Designing a nanobody against endoribonuclease L-PSP

The target is endoribonuclease L-PSP from Leptospirillum.

Target sequence: MNSDHQGAGFPKPVGPYSIFREAEGWIFLSGQIGLDPSTGKIVEGGVEAETRRILSNMEGIFLQAGIGWENCLKMTIYLVDMQDFEKVNEVYGRTLREPFPARSTVGVSALPKGARIEMEAIARKPAP

Starting nanobody, numbered sequentially along the chain: EVQLVESGGGVVQPGGSLRLSCAASGFISDDDTTYWYRQAAGIERELIAAIDEDGIPAYVDSVKGRFTISRDNSENTMYLQMNSLRAEDTGLYYCARRVYDPSSESIGAEDIWGQGTLVTVSS

The predicted pose of the binder on its target:
């Protein structure tokens, strides 16, 4: 972490992974949890706040990759508690617009740092 | 109901500065991300800066360190401070918000755009 990451709009990687990788126009995002980019801590406010933070972090990553939400083709959502699905869906629907990415939502036993939700995405750049 | 109006564009020499404003009218939510786009002649509109609901900015590499996005929720106004302007920064600058209207027949959010303000950097 340092001044080179300022204005990125997403957390700096803290381990052996890339925030995203690109090959032949395909863009694969690492899984995002609701980390505040400035503190590296999961935001307070429960699954709704975590969802908003993830979507904002993903948008920052898209901006760095030169794409937008319209280029996102697949979203996978991981939830520790499936009862949170409706809350997540409400925040998601407030944030994204048509066309929506294809989507899967699955339950998991745990996520890093005690997160309640994680999202990952696959996107594609438009042809040059 | 929500309308966005950009202002502050103009003609400036290379190395100069401009501050763009984007005023919103109507009801808006503090939860929405707000954006600046630019469009040079013959090129598709490109996203250059965003500021999210937590006030965290994001920029494309070509403007990092030169442009600063900010937001004043008490005045429903967003700003883009542009320093060290270059000829390639010439273009029409748009602000945008992604808004959700639960009374709309749309399932998801919709984009609201301003009319744009022209920035010309002439050598």
């Amino acid at each position: 972490m340092n001044s080179d990451h300022q204005g990125a709009g997403f957390p700096k990687p803290v381990g052996p992974y890339s925030i995203f990788r690109e090959a032949e126009g395909w863009i694969f995002l690492s899984g995002q949890i609701g980390l505040d980019p400035s503190t590296g801590k999961i935001v307070e406010g429960g699954v709704e706040a975590e969802t908003r933070r993830i979507l904002s972090n993903m948008e920052g990553i898209f901006l760095q990759a030169g794409i937008g939400w319209e280029n996102c083709l697949k979203m996978t959502i991981y939830l520790v508690d499936m009862q949170d699905f409706e809350k997540v869906n409400e925040v998601y629907g407030r944030t994204l617009r048509e066309p929506f990415p294809a989507r899967s939502t699955v339950g998991v036993s745990a996520l890093p740092k005690g997160a309640r939700i994680e999202m990952e995405a696959i996107a594609r750049k438009p042809a040059p | 109901e929500v309308q966005l109006v950009e202002s502050g564009g103009g003609v400036v020499q290379p190395g100069g500065s401009l501050r763009l404003s984007c005023a919103a009218s109507g009801f808006i939510s503090d939860d929405d991300t707000t954006y600046w786009y630019r469009q040079a002649a013959g090129i598709e509109r490109e996203l250059i800066a965003a500021i999210d609901e937590d006030g965290i900015p994001a920029y494309v590499d070509s403007v990092k360190g030169r442009f600063t996005i900010s937001r004043d929720n008490s005045e429903n106004t967003m700003y883009l401070q542009m320093n060290s302007l270059r000829a390639e920064d010439t273009g029409l600058y748009y602000c945008a918000r992604r808004v959700y209207d639960p009374s709309s027949e749309s399932i998801g959010a919709e984009d609201i755009w301003g009319q744009g303000t022209l920035v010309t950097v002439s050598s």

All structures and changes in binding described here come from computation, not experiment.

What happens when the nanobody's Asp52 goes to Thr and Gly108 to Ala? Asp52, in CDR2, forms a salt bridge with target Arg53 and rests on target Ser56. Gly108, in CDR3, grazes the target's Gly93, Leu96 and Phe100.

Result: The pair is predicted to be strongly deleterious, and no reliable binding pose emerges. Losing the salt bridge or crowding the CDR3 loop could each be responsible.

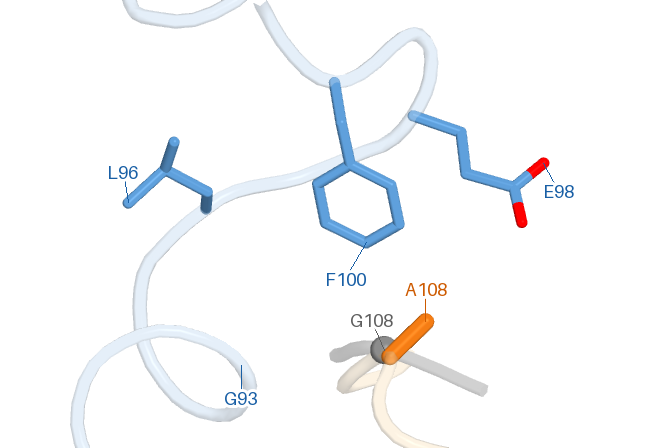
Gly108 to Ala (old residue gray, new orange), with target Gly93, Leu96, Glu98 and Phe100 in blue. In every panel, a dashed line is a polar contact in that particular model; only those that persist from model to model count as bonds in the text.

What does Arg98 to Tyr do? This CDR3 arginine lies against target Thr95, near the like charge of target Arg97.

Result: The variant comes out far behind in the prediction and cannot be placed with confidence. Arginine's charge or flexible reach may be worth more than relief from repulsion.

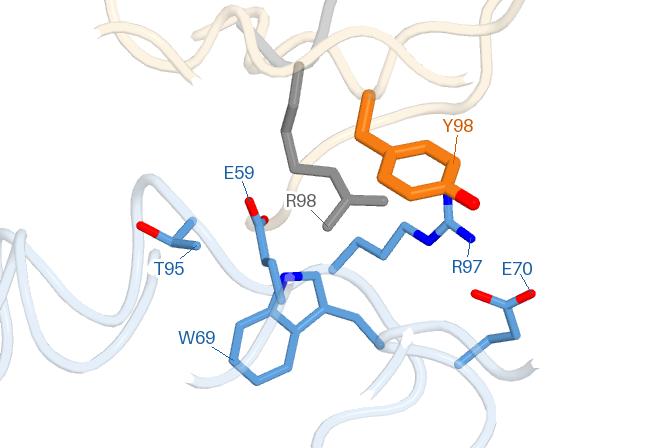
Arg98 to Tyr, with target Glu59, Thr95 and Arg97.

How does Ala58 to Tyr fare? This CDR2 alanine lightly brushes the target's Gly7 to Gly9 loop and its helix residues Gly60 and Leu63.

Result: The mutation is predicted to diminish binding, and the pose is uncertain. There may be too little room for a ring between loop and helix.

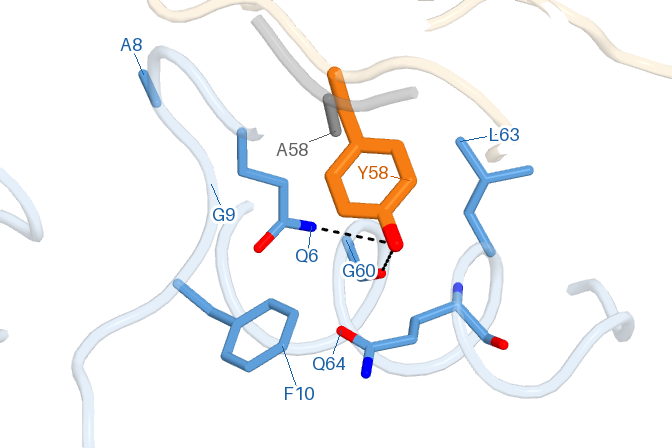
Ala58 to Tyr, with target Ala8, Gly9, Gly60 and Leu63.

And Ile56 to Thr, at a CDR2 residue that leans on target Pro37?

Result: This is predicted to be deleterious, with no dependable pose. A smaller, more polar side chain probably covers the nonpolar proline ring less well.

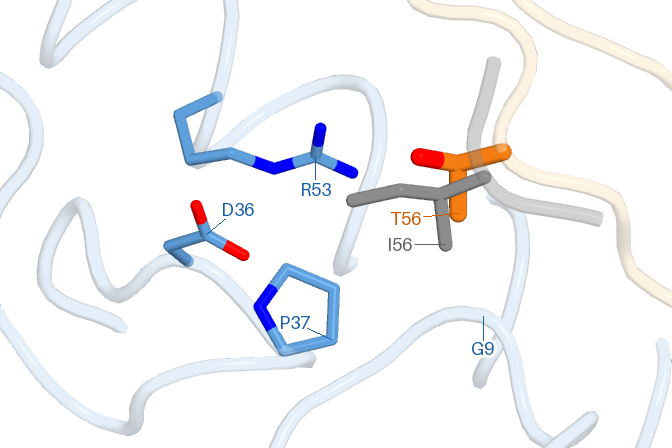
Ile56 to Thr, with target Gly9, Asp36, Pro37 and Arg53.

What about Pro57 to Ser with Tyr100 to Asn? Pro57, in CDR2, shares a backbone hydrogen bond with target Gly9, while Tyr100, in CDR3, lies against target Arg94.

Result: The pair comes out behind in the prediction. Both contacts survive and binder Ile56 gains contact with target Gly9, but binder Tyr59 loses its backbone hydrogen bond to target Gly7. That loss may matter, though it cannot be pinned on either mutation.

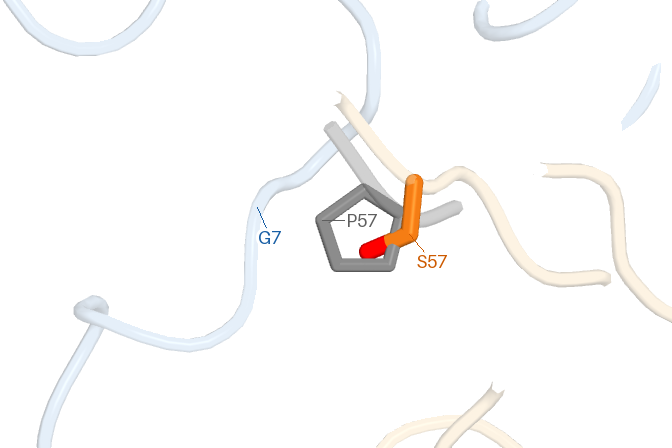
Pro57 to Ser, with target Gly7.

What follows from Asp54 to Pro? This CDR2 aspartate makes a salt bridge with target Arg53.

Result: Binding is predicted to diminish, and the nanobody's placement is unclear. The cause could be proline's constraint on the backbone, or giving up a contact without replacing it.

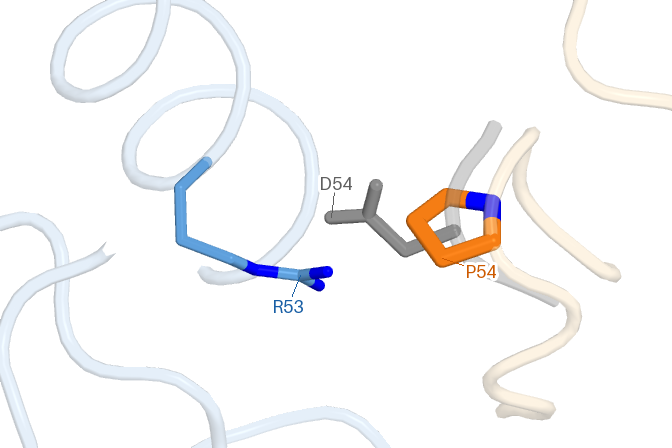
Asp54 to Pro, with target Arg53.

How do Thr33 to Asn and Asp52 to Asn fare together? Thr33, in CDR1, just reaches target Glu59, and Asp52 contacts the target's Arg53 and Ser56.

Result: The prediction puts this variant far behind, without a trustworthy pose. Both variants that remove the charge at binder position 52 do badly, suggesting that its salt bridge matters, although each carries a second mutation.

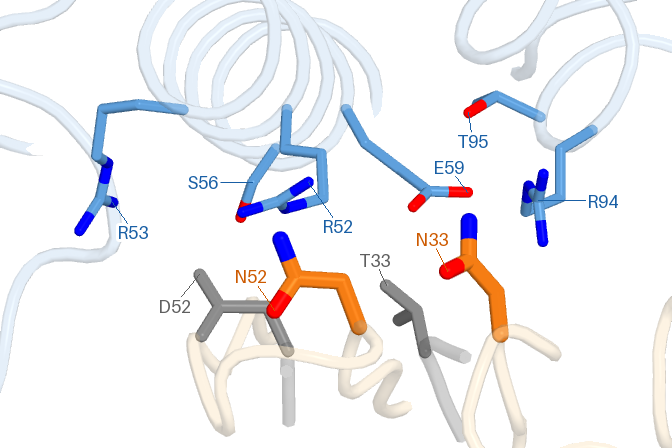
Asp52 to Asn and Thr33 to Asn, with target Arg52, Arg53, Ser56 and Glu59.

What if Arg98 goes to Ser and Tyr100 to Glu? These CDR3 residues rest on the target's Thr95 and Arg94, respectively.

Result: Together they are predicted to diminish binding sharply, and no convincing pose is found. Given the outcome of Arg98 to Tyr, losing the arginine is a plausible cause.

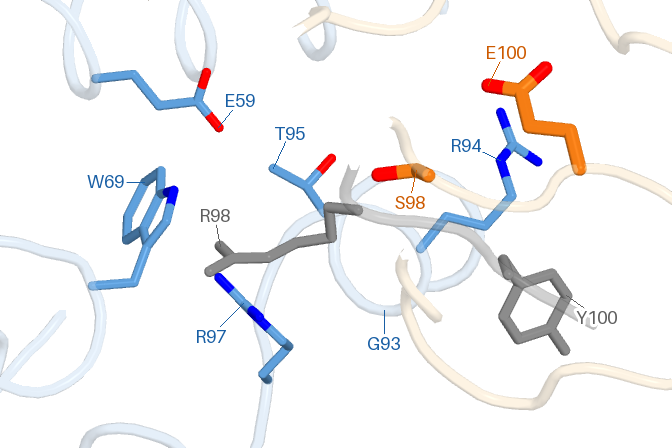
Arg98 to Ser and Tyr100 to Glu, with target Glu59, Arg94, Thr95 and Arg97.

What does Tyr100 to Ala do alone, removing the ring that meets target Arg94?

Result: It is predicted to be deleterious. Alanine still touches target Arg94, but presumably covers less of it. Again binder Ile56 gains contact with target Gly9, and binder Tyr59 loses its backbone bond to target Gly7.

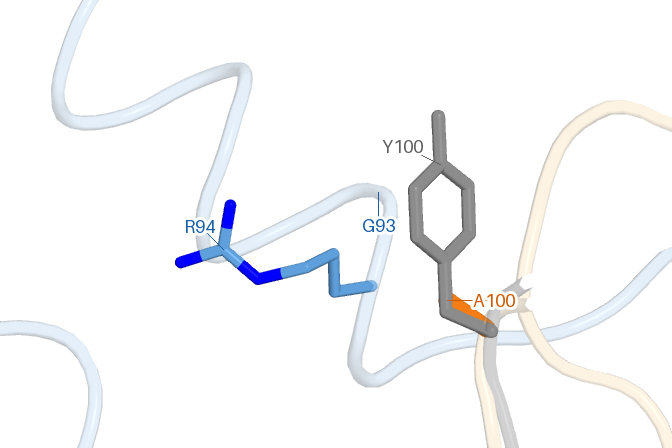
Tyr100 to Ala, with target Gly93 and Arg94.

What about Asp54 to Leu, which replaces a salt bridge partner of target Arg53 with a nonpolar side chain?

Result: The mutation is predicted to boost binding, and this variant replaces the starting design as the running best. Leu54 packs against the target's Asp36 and Arg53. Neighboring binder Glu53 now forms a salt bridge with target Arg53 and touches target Arg52. Unlike proline, leucine seems to add useful packing while its neighbor takes over the charge pairing.

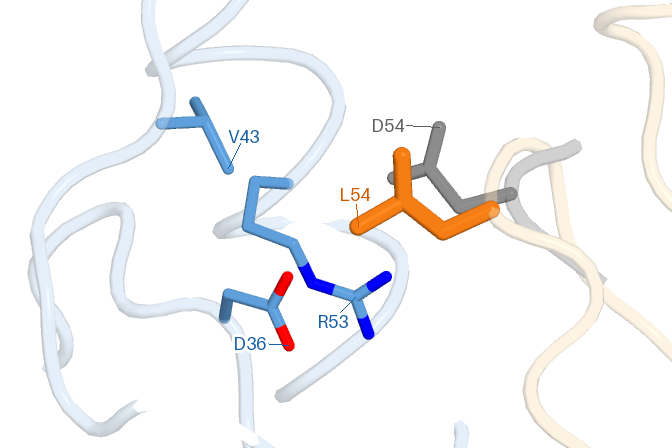
Asp54 to Leu, with target Asp36, Val43 and Arg53.

With Leu54 in place, what do Glu53 to Asp and Ile56 to Leu do? Besides contacting the target's Arg52 and Arg53, Glu53 hydrogen-bonds to target Ser56. Ile56 sits on target Pro37.

Result: The pair is predicted to be strongly deleterious. Asp53 keeps only the salt bridge to target Arg53, while Leu56 stays on target Pro37. Binder Pro57 gains a backbone bond to target Gly9, and binder Ala58 a contact with target Leu63. Aspartate may be too short to reach all of glutamate's partners, though its effect is not isolated.

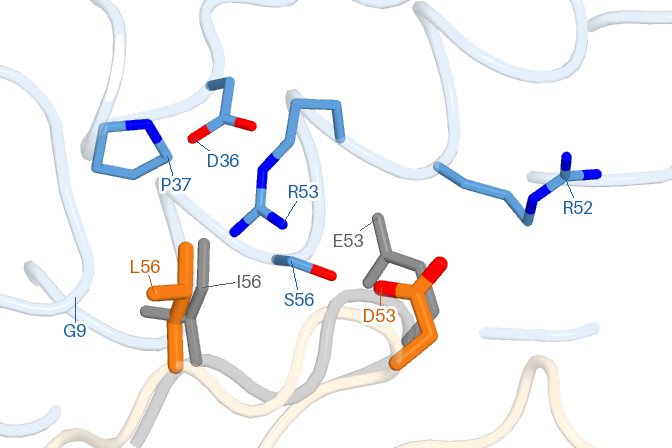
Ile56 to Leu and Glu53 to Asp, with target Pro37, Arg52, Arg53 and Ser56.

How do Ile107 to Leu and Asp111 to Leu fare in CDR3? Ile107 rests on target Phe100, and Asp111 both packs against target Arg97 and forms a salt bridge with it.

Result: This variant comes out ahead in the prediction and becomes the running best. Both packing contacts remain, while the salt bridge goes. Covering the arginine's nonpolar stem may be worth more than pairing with its charge, but either mutation could supply the gain.

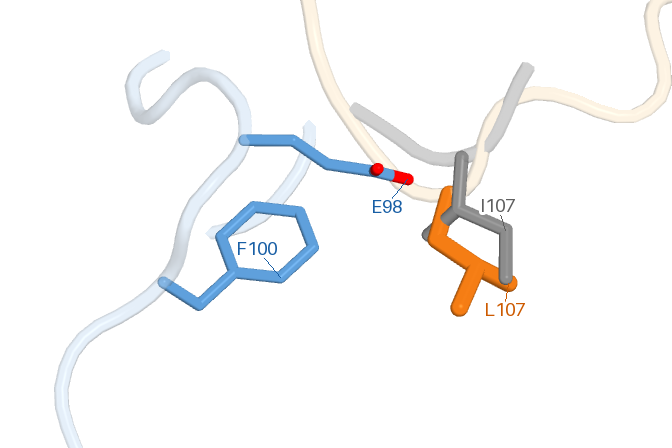
Ile107 to Leu, with target Glu98 and Phe100.

What happens with Arg98 to His, where the arginine rests on target Thr95?

Result: Predicted binding diminishes steeply. His98 keeps that contact and adds packing and a hydrogen bond with target Arg97, while binder Tyr100 loses touch with target Gly93. These contacts hardly explain so large a drop, which may again reflect a need for arginine's length and charge.

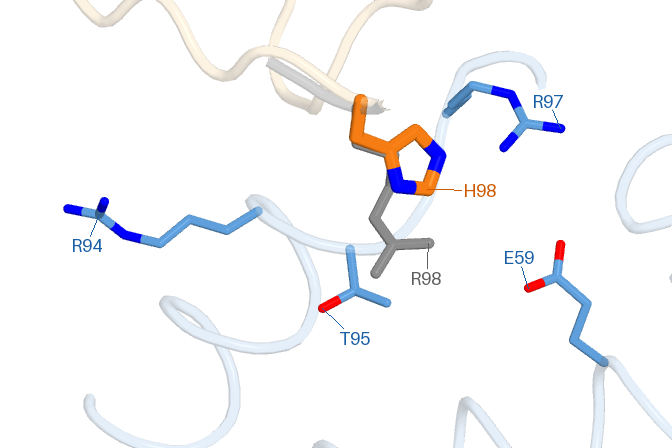
Arg98 to His, with target Glu59, Thr95 and Arg97.

What if Tyr35 goes to Arg and Leu107 back to Ile? Tyr35, in CDR1, lies against target Glu59 and hydrogen-bonds to it, and Leu107 meets target Phe100.

Result: The variant falls far behind the running best in the prediction. Arg35 forms a salt bridge with target Glu59, and Ile107 stays on target Phe100. Binder Arg98 gains a hydrogen bond to the backbone of target Thr95 but nears target Arg97, and binder Tyr100 leaves target Gly93. Lost ring packing and crowded positive charges may outweigh the new bonds, and the reversion could contribute too.

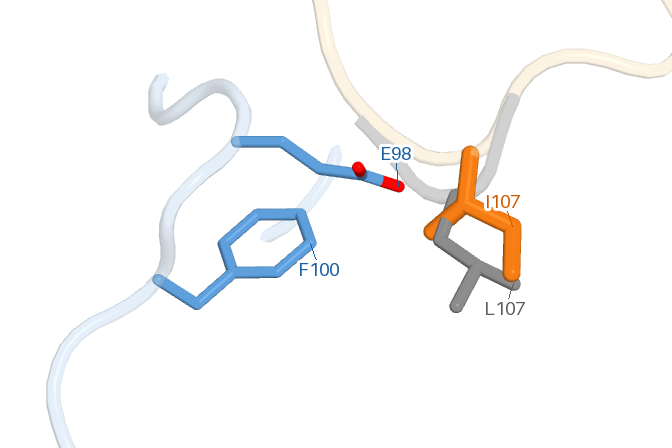
Leu107 to Ile, with target Glu98 and Phe100.

What do Ala50 to Met and Leu111 to Ile do together? Ala50, in CDR2, only skims target Leu63, while Leu111 lies against target Arg97.

Result: The pair is predicted to be beneficial and is carried into the running best. Met50 packs against the target's Glu59 and Leu63, and Ile111 stays on target Arg97. Binder Tyr59 regains its backbone bond and packing with target Gly7, and framework Val60 its contact with target Leu63. Methionine plausibly fills a gap over the target helix, though position 111 may share the credit.

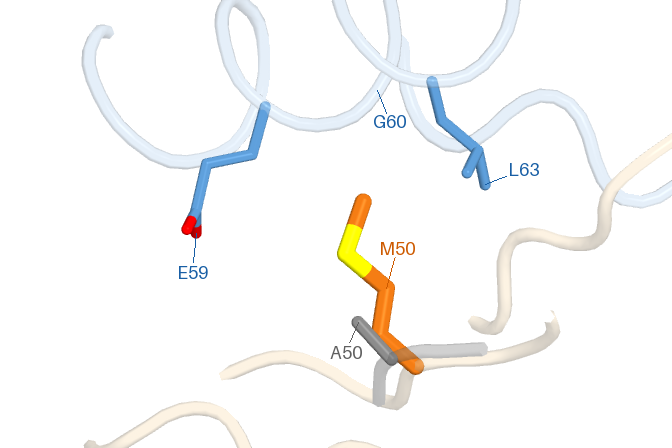
Ala50 to Met, with target Glu59, Gly60 and Leu63.

How about Ile56 to Leu with Tyr100 to Glu? Ile56 touches target Pro37, and Tyr100 the target's Gly93 and Arg94.

Result: The combination is predicted to be neutral, so the running best stands. Leu56 stays on target Pro37 and Glu100 on target Arg94. Binder Ala109 gains contact with the target's Arg94 and Thr95, while binder Leu107 loses a backbone hydrogen bond to target Glu98. Leucine may substitute adequately, and glutamate may suit the nearby arginine better than alanine does, or opposing effects may cancel.

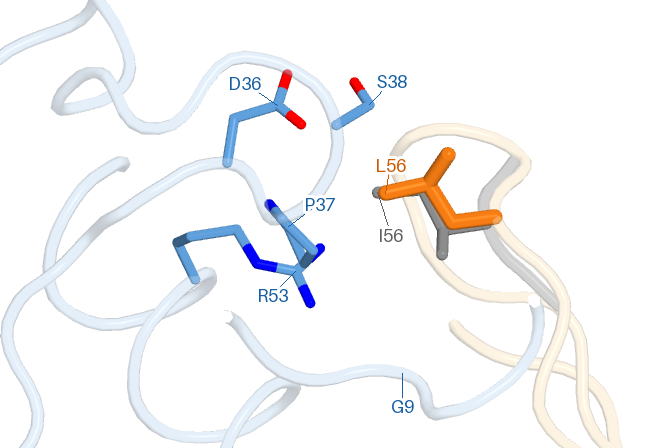
Ile56 to Leu, with target Gly9, Asp36, Pro37 and Arg53.

What follows from Ile28 to Thr with Met50 to Ala? Ile28, in CDR1, makes no consistent target contact, while Met50 covers the target's Glu59 and Leu63.

Result: This variant is predicted to diminish binding. Thr28 also lacks a lasting contact, and Ala50 scarcely reaches target Leu63. Lost methionine packing is the likelier cause, although an indirect effect of Thr28 is possible.

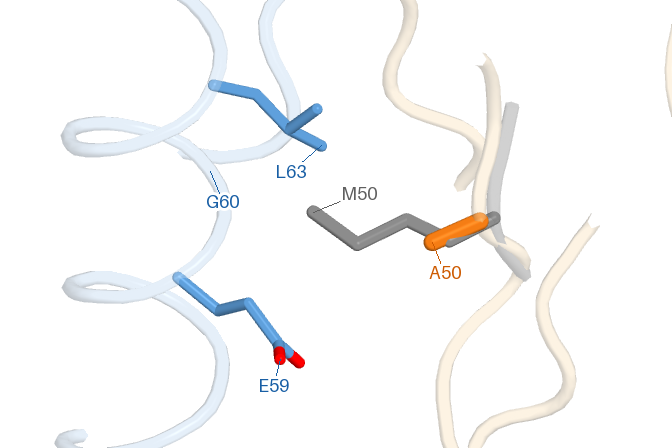
Met50 to Ala, with target Glu59, Gly60 and Leu63.

What does Ala58 to Trp do, where alanine lightly meets the target's Gly7, Ala8, Gly9 and Leu63?

Result: It comes out behind in the prediction. Trp58 contacts the target's Ala8, Gly9, Phe10, Asn57, Gly60, Ile61 and Gln64, and binder Ile56 reaches target Gly9. However, binder Tyr59 loses its backbone bond and packing with target Gly7. As with tyrosine here, the ring may be too bulky, displacing the target loop.

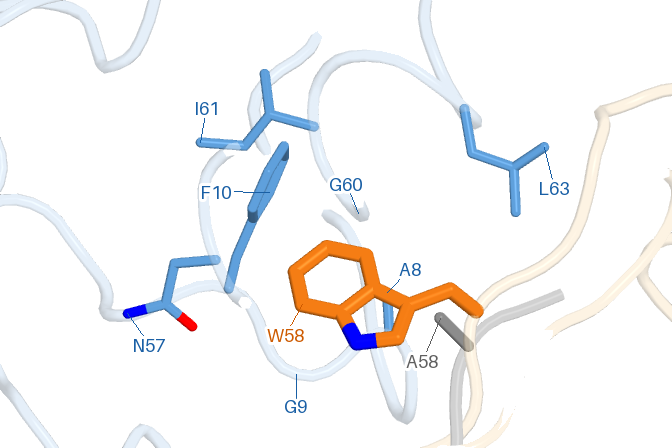
Ala58 to Trp, with target Ala8, Gly9, Phe10, Asn57, Gly60 and Ile61.

The best design overall carries Ala50 to Met, Asp54 to Leu, Ile107 to Leu and Asp111 to Ile. It comes out far ahead of the start in the prediction, with a confidently modelled interface.

Final sequence: EVQLVESGGGVVQPGGSLRLSCAASGFISDDDTTYWYRQAAGIERELIAMIDELGIPAYVDSVKGRFTISRDNSENTMYLQMNSLRAEDTGLYYCARRVYDPSSESLGAEIIWGQGTLVTVSS

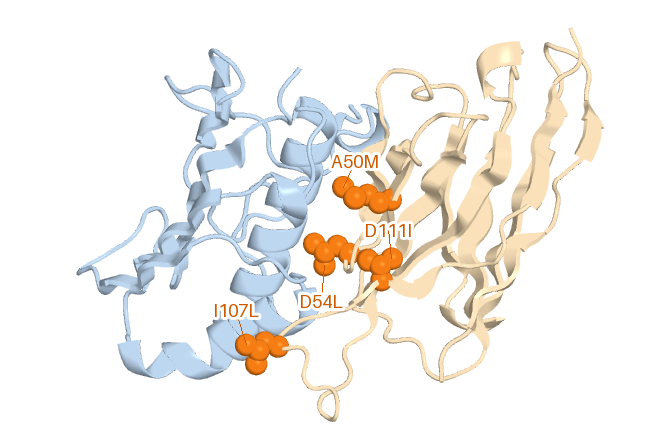
The final complex, with the target pale blue, the binder pale orange and side chains that differ from the start as orange spheres.

What does this target want from a binder? The predictions favor polar partners for the target helix bearing Arg52, Arg53, Ser56 and Glu59. Binder Asp52 and Glu53 supply negative charge for its arginines, and binder Tyr35 hydrogen-bonds to target Glu59. In the final model binder Arg98 forms a salt bridge with that glutamate, which may explain why every variant replacing the arginine falls far behind.

Around this center, the predictions favor nonpolar binder side chains: Met50, Leu47 and Val60 on target Leu63, Leu54 on target Asp36 and Arg53, and Ile56 on target Pro37. In CDR3 they favor Leu107 on target Phe100 and Ile111 on target Arg97, though neither is tested alone. Binder position 100 suits tyrosine, or possibly glutamate, against target Arg94. Backbone hydrogen bonds from binder Tyr59 to target Gly7, and from binder Ala109 to target Gly93 and Leu96, complete the fit.

In the binder, the predictions disfavor bulky rings at 58, proline at 54, threonine at 56 and alanine at 100. On the weaker evidence of paired mutations, they also disfavor neutralizing Asp52, shortening Glu53 or Met50, and putting arginine at 35. An added contact or salt bridge does not by itself mean better predicted binding.